The binder covered a stretch of β-strands and adjoining loops on a lipocalin-like protein from Burkholderiales, a surface of nonpolar side chains mixed with polar and charged ones. All structures and binding outcomes described here were computed, and none was measured.

Target sequence: MTKLSRQVPGLTALSIFVAIGMQPLASCAASLRDQIVGRWEPVSQYVDQNGKRLEPFGAQPKGSVVYDASGHFVSVLQRGTLPRFASNNRATGSAEENKAIVQGSIAYFGTYTIDEHQRKLSMHFDGSTYPNWDGTDQVRPIELSGDELHIVVPAASIGGGVGHLFLRRAKDGFGK

Starting design, a 77-residue minibinder: SEEEKKLIAELKKLKEAVENGEISASEGLRQLAKIMEKLPDNASDELLEAFDEAHQVAFAAFRKAEAEEAESDSDSQ

Folding the sequences together gives this model.
């Protein structure tokens, strides 16, 4: 049983040396601005109101959050399930259906910038399904590590608490 | 500048309040975001350093509080 020294075929020493010399410099050049570009999916979201945790989108939120390379964002977040319109017509929902869908979803879009040093996301809202954000600016502290992004929403649209949005990079090729 | 000196003092106070547990990590991050809104485009190195320290402390405190809550929930079940 002396086969522990077996080498894996296909590993080339030249490729390793070139990659080592270039990869450390390239890795150091990857900026937060570059890393945030792509599509992200929610892992969890909650609002902290003085230690009380609210989950407006439930334990299993779904959605899509996109930051493009040109400085535009689009975000859609919702509860994992929303009531269907019984009438099959979004113009004729019951009051309960309309309330549940409004309270269980949010979408917004606009322009953004990244400050690399402060790890902050600056956003200008061109439009939102929470219209009180239309035309406003927000600054959101962020932390990005690998494929995980944490966005802090200092004044959540629900109750003025602190929102915490945890995202994971989508595997659909958008962020490649 | 006097505006930058005020911001540096705010950041140091925020960092200490979070470190000492006088405010929650979430409240610390809220206050950090308010200071972020006031940062000038040409902020001095001293101001940027004070901000980076407060940022690191606030997020570290948040991660610590999350880990303690998860641990407590597991123990209490």
């Amino acid at each position: 049983m002396t086969k522990l020294s077996r080498q894996v075929p296909g590993l080339t020493a030249l490729s390793i040396f070139v990659a080592i010399g270039m990869q450390p410099l390239a890795s150091c050049a990857a900026s937060l601005r570059d890393q945030i570009v792509g599509r992200w999916e929610p892992v969890s979201q909650y609002v902290d109101q003085n230690g009380k945790r609210l989950e407006p989108f439930g334990a299993q939120p779904k959605g899509s959050v996109v930051y493009d390379a040109s400085g535009h964002f689009v975000s859609v977040l919702q509860r994992g399930t929303l009531p269907r319109f019984a009438s099959n017509n979004r113009a004729t929902g019951s009051a309960e259906e309309n309330k549940a869908i409004v309270q269980g979803s949010i979408a917004y879009f606009g322009t953004y910038t990244i400050d690399e040093h402060q790890r902050k996301l600056s956003m200008h809202f061109d439009g939102s399904t929470y219209p009180n954000w239309d035309g406003t600016d927000q600054v959101r502290p962020i932390e990005l590590s690998g494929d995980e992004l944490h966005i802090v929403v200092p004044a959540a649209s629900i109750g003025g608490g602190v929102g915490h949005l945890f995202l994971r990079r989508a595997k659909d090729g958008f962020g490649k | 500048s006097e505006e930058e000196k005020k911001l540096i003092a705010e950041l140091k106070k925020l960092k200490e309040a979070v470190e000492n547990g006088e405010i929650s990590a979430s409240e610390g991050l809220r206050q950090l975001a308010k200071i972020m809104e006031k940062l000038p485009d040409n902020a001095s190195d001293e101001l940027l350093e004070a901000f980076d320290e407060a940022h690191q402390v606030a997020f570290a405190a948040f991660r610590k509080a999350e880990a303690e809550e998860a641990e407590s929930d597991s123990d209490s079940q």

The binder met this surface mainly with its second and third helices. Each mutant was compared with its parent, the best design up to that point.

Met36Asp/Phe59Gln decreased predicted affinity sharply. Met36, in helix 2, had rested against the target's Lys120, Val139 and Pro141, while Phe59, in helix 3, covered target residues Pro141, Ile142, Glu143, His150 and Val152. The mutant could not be placed reliably, plausibly because polar groups had replaced two large nonpolar contacts.

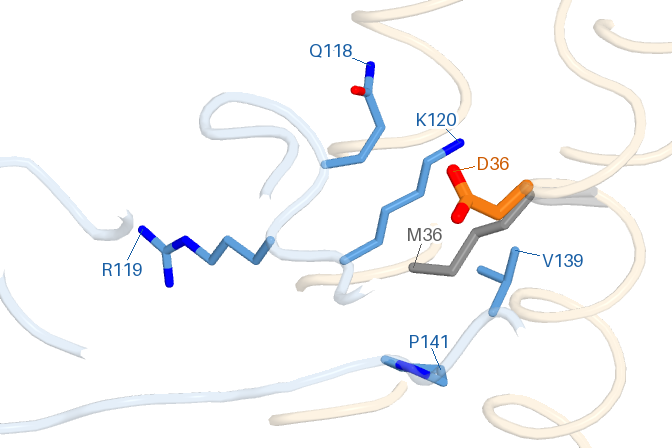
Met36Asp overlaid on the parent's pose near target Lys120, Val139 and Pro141, with the old side chain gray, the new one orange and target residues blue. Each close-up shows one of several predicted models, with close polar atoms joined by dashes; the description keeps to bonds found in a majority of the models.

Ser26Asp/Leu39Phe/Glu66Ala also brought a large decrease in predicted affinity. Ser26 in helix 2 had hydrogen-bonded to target Asp48 and His164, and the loop residue Leu39 had touched target Gln118. Alanine could keep neither Glu66's hydrogen bond to target Tyr46 nor its salt bridge to target Arg53. With no dependable model of the complex, the cause stayed unresolved.

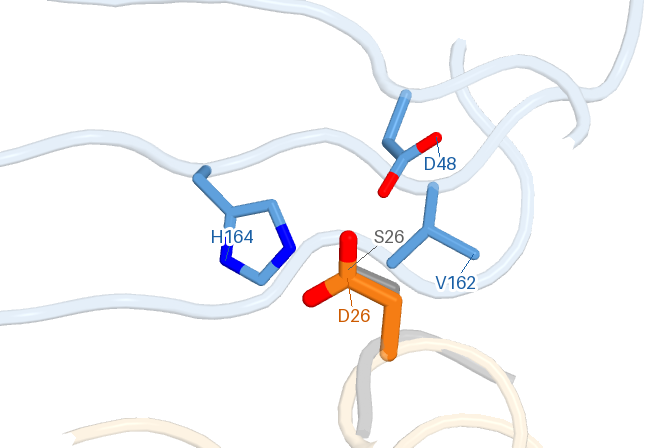
Ser26Asp overlaid on the parent's pose beside target Asp48, Val162 and His164.

With Ser26Lys/Met36Gln, predicted affinity decreased steeply, and the binder's position became uncertain. Lysine may have been too long for serine's site, and glutamine too polar for the target's Val139 and Pro141.

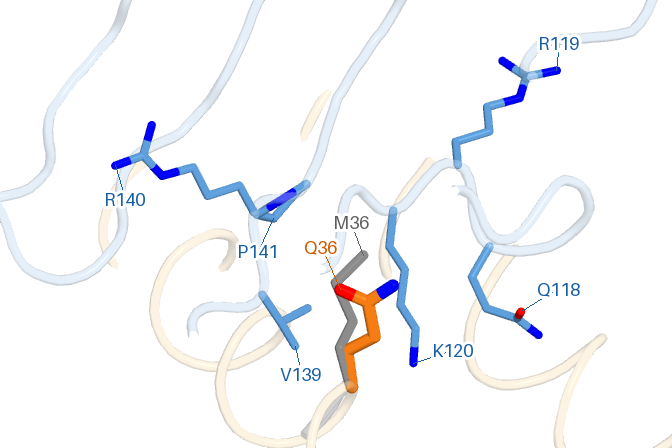
Met36Gln overlaid on the parent's pose near target Lys120, Val139 and Pro141.

Leu48Gln/Gln56Asp, both in helix 3, increased predicted affinity greatly. Where leucine had only leaned on target His117, Gln48 also hydrogen-bonded to its backbone. Gln56 had merely grazed target Arg119, whereas Asp56 formed a salt bridge with it. Either new bond could have driven the gain, and this mutant became the parent.

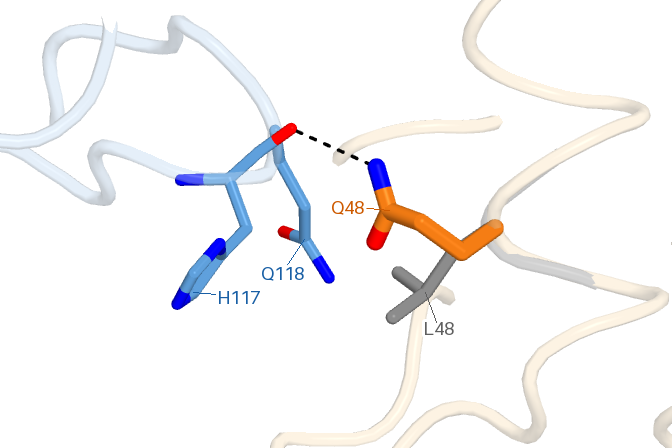
Leu48Gln beside target His117 and Gln118, with the old binder overlaid on the new pose.

Predicted affinity decreased strongly for Met36Trp/Asp56Gln. Tryptophan spread over more of the target, adding Gln118, Arg119 and Arg140, but Gln56 gave up the salt bridge. Although the binder's His55 gained a hydrogen bond to the target's Ile142 backbone, its Glu37 and Gln48 lost their contacts, suggesting that the bulky ring had shifted the fit.

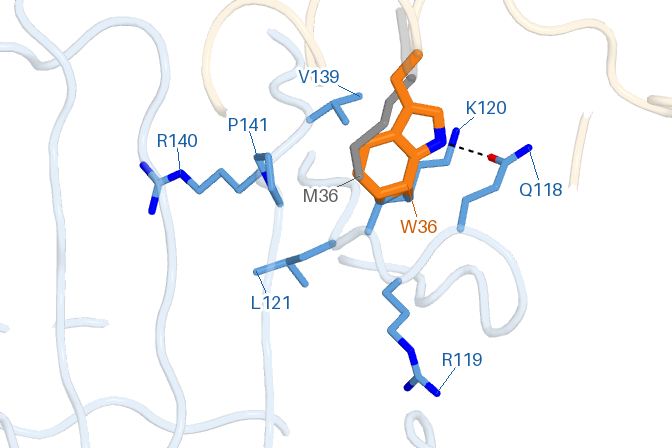
Met36Trp among target Gln118, Arg119, Lys120, Val139, Arg140 and Pro141.

Glu37Lys/Phe62Tyr decreased predicted affinity. Lys37 lay against target Val139 as glutamate had. Tyr62, in helix 3, kept phenylalanine's contacts with target His150, His164 and Phe166 but lost Tyr46. The hydroxyl may have suited this aromatic cluster poorly, though the charge reversal could also have mattered.

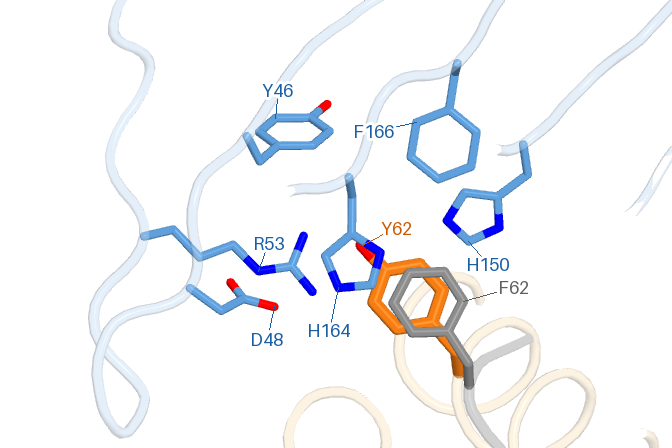
Phe62Tyr near target Tyr46, His150, His164 and Phe166.

Glu22Asp/His55Tyr increased predicted affinity and was carried forward. Binder loop position 22 had no lasting target contact before or after. Tyr55, in helix 3, lay along target Arg119 as histidine had and added a hydrogen bond to the target's Ile142 backbone, making it the likelier contributor.

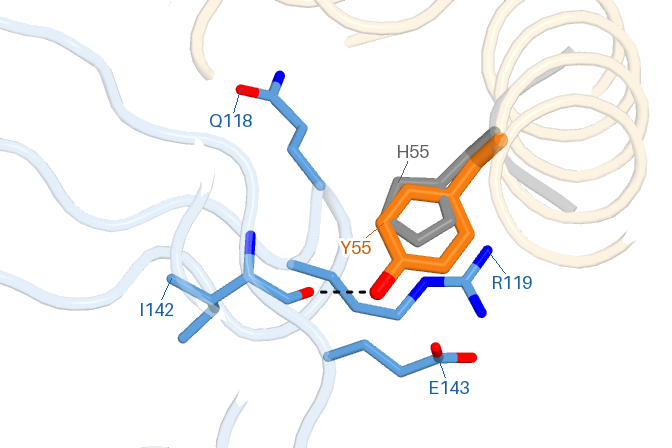
His55Tyr beside target Arg119 and Ile142.

Ser26Asp/Phe51His left predicted affinity essentially unchanged, so the parent stayed. His51, in helix 3, kept the contact with target Gln118 and added a hydrogen bond to its backbone. Asp26 still bonded to target His164 but put a negative charge beside target Asp48. These effects may have cancelled, amid several contact changes elsewhere.

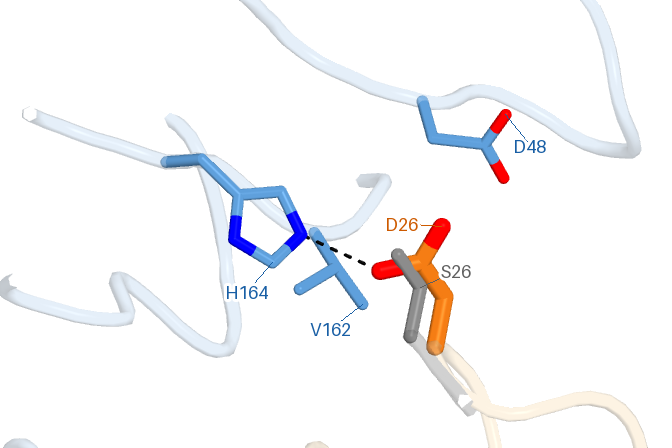
Ser26Asp beside target Asp48, Val162 and His164.

For Asp41Lys/Phe51His/Asp56Glu, predicted affinity increased, and all three mutations entered the parent. His51 again bonded to the target's Gln118 backbone, Glu56 preserved the salt bridge to target Arg119, and Lys41, in a loop, only brushed target Gln118. The hydrogen bond was the clearest addition, though its effect was not isolated.

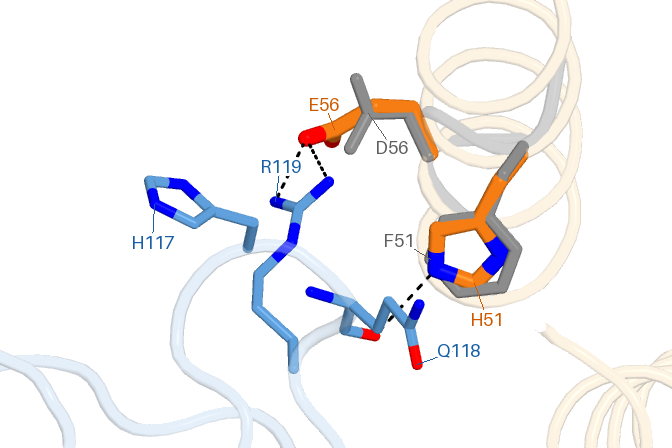
Phe51His and Asp56Glu beside target His117, Gln118 and Arg119.

Leu39Thr/Arg63Pro caused a large decrease in predicted affinity. Thr39 lost leucine's contact with target Gln118, and Pro63 lost arginine's salt bridge to target Glu143. The binder adopted a different pose, with Pro63 against target Glu143, Leu144, Ser145 and Glu148. Proline lacks a backbone NH and may have distorted helix 3.

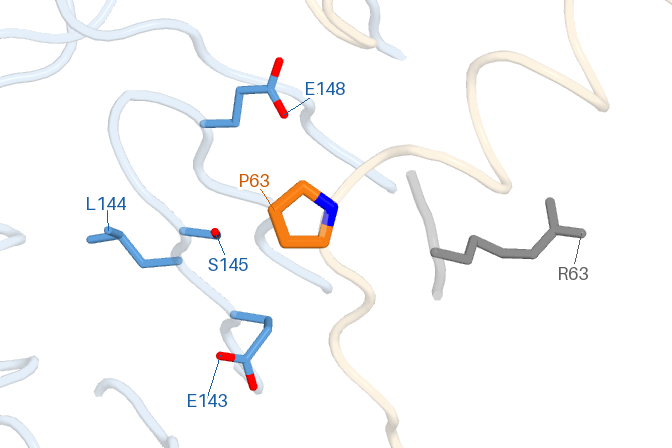
Arg63Pro near target Glu143, Leu144, Ser145 and Glu148, with the old binder overlaid on the new pose.

Predicted affinity decreased with Tyr55His/Glu56Gln. His55 touched target Arg119 and Glu143 but missed the Ile142 backbone. Neutral Gln56 lost the salt bridge and instead lay against target Pro9 and Gly10. A new salt bridge from binder Glu69 to target Arg53 apparently did not make up for these losses.

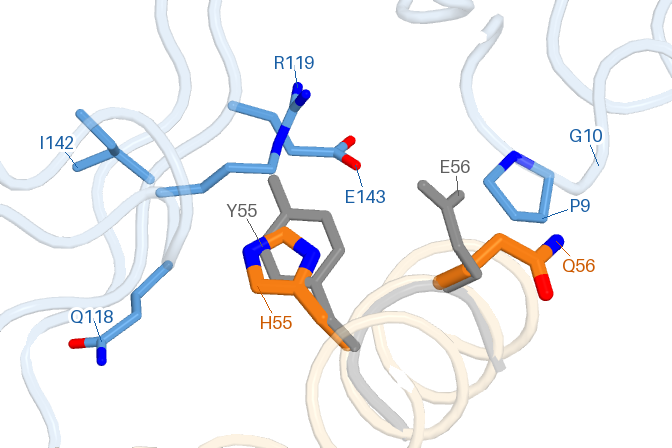
Tyr55His and Glu56Gln near target Pro9, Gly10, Arg119 and Ile142, with the old binder overlaid on the new pose.

Leu29Ile/Arg30Ser/Tyr55Phe gave a decrease in predicted affinity. In helix 2, Ile29 retained the contact with target Val152, but short Ser30 scarcely reached target Pro154 and Val162, which arginine had covered. Phe55 lacked the hydroxyl to bond with target Ile142. Binder Asp52 also lost a salt bridge to target Arg119, one of several further losses that could have contributed.

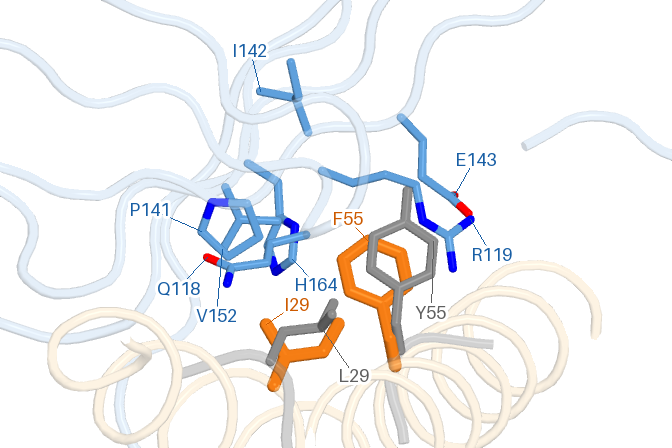
Tyr55Phe and Leu29Ile near target Arg119, Ile142 and Val152.

Ala33Phe/Asp52Tyr decreased predicted affinity heavily and yielded no trustworthy pose. Ala33, in helix 2, had sat against target Pro141 and Pro154, probably with little room for a ring. Tyrosine also removed the charge that had paired Asp52 with target Arg119.

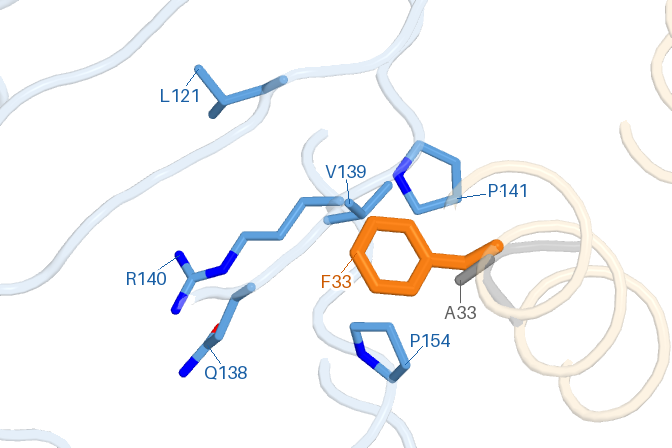
Ala33Phe overlaid on the parent's pose near target Pro141 and Pro154.

Ser26Asn/Met36His/Lys41Ala produced a steep decrease in predicted affinity, with no reliable placement. Lys41 had contributed little contact. Asparagine may have upset serine's hydrogen bonds, and a rigid, polar histidine may have matched target Val139 and Pro141 less well than flexible methionine.

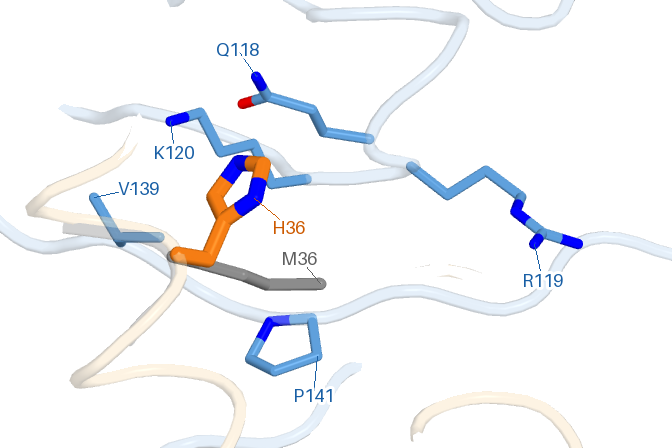
Met36His overlaid on the parent's pose near target Lys120, Val139 and Pro141.

With Leu29Trp/Phe62Arg/Glu66Lys, predicted affinity decreased drastically and the pose was left undetermined. Tryptophan added bulk where leucine had met target Val152, arginine brought charge to the aromatic cluster, and lysine replaced the acidic partner of target Arg53. Any of these could have been responsible.

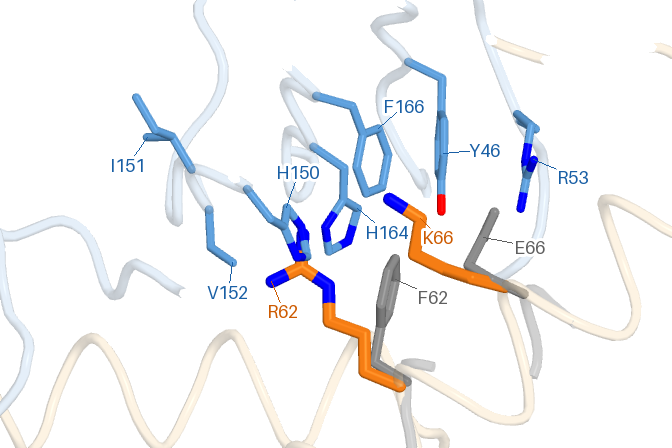
Phe62Arg and Glu66Lys overlaid on the parent's pose near target Tyr46, Arg53, His150, His164 and Phe166.

Met36Gln/Gln48Met decreased predicted affinity by a wide margin, again without a credible pose. The exchange put a polar amide at the site facing target Val139 and Pro141 and removed the one that had bonded to the target's His117 backbone.

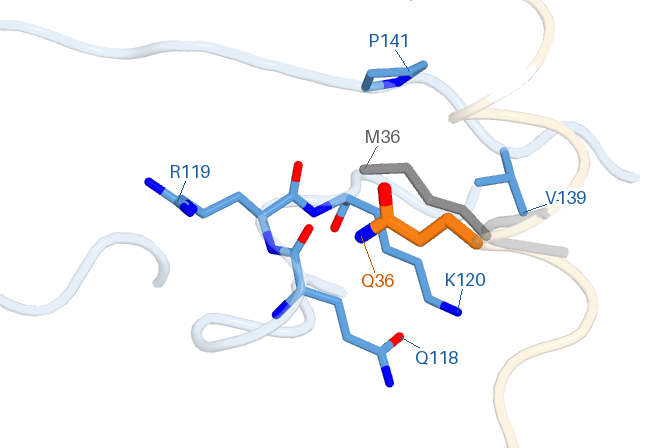
Met36Gln overlaid on the parent's pose beside target Lys120, Val139 and Pro141.

The best design overall was therefore the Asp41Lys/Phe51His/Asp56Glu mutant. It differed from the start by Glu22Asp/Asp41Lys/Leu48Gln/Phe51His/His55Tyr/Gln56Glu, with a large increase in predicted affinity and a confidently modelled interface.

Final sequence: SEEEKKLIAELKKLKEAVENGDISASEGLRQLAKIMEKLPKNASDELQEAHDEAYEVAFAAFRKAEAEEAESDSDSQ

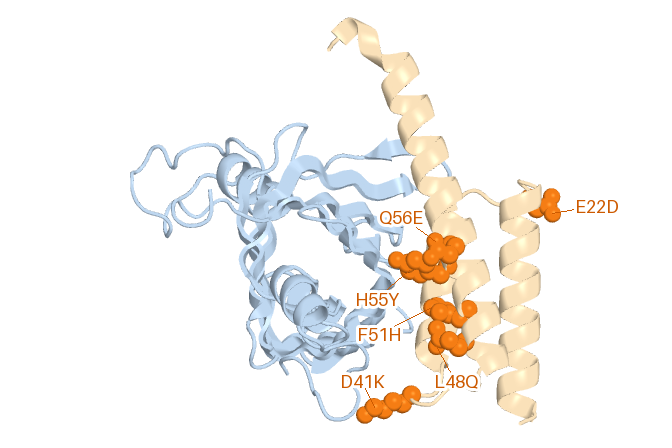
The final complex, with the target pale blue, the binder pale orange and side chains that differ from the start as orange spheres.

The predictions favored a nonpolar center with well-placed polar partners around it, although mutations always came in groups, so each preference is an inference. The center was the binder's Leu29, small Ala33, Met36 and Phe59 over target Val139, Pro141, Val152 and Pro154, with Phe62 in the aromatic cluster. Every mutant that replaced Met36 fared far worse. Along helix 3, the predictions favored hydrogen-bonding side chains, Gln48, His51 and Tyr55, for the target backbone at His117, Gln118 and Ile142, and acids at binder positions 52 and 56 for target Arg119. The best design also kept Ser26 facing target Asp48, long Arg30 over target Pro154 and Val162, Arg63 paired with target Glu143, and Glu66 with target Arg53. The predictions weighed against polar groups or extra bulk in the center, proline within helix 3, and removing or reversing the paired charges.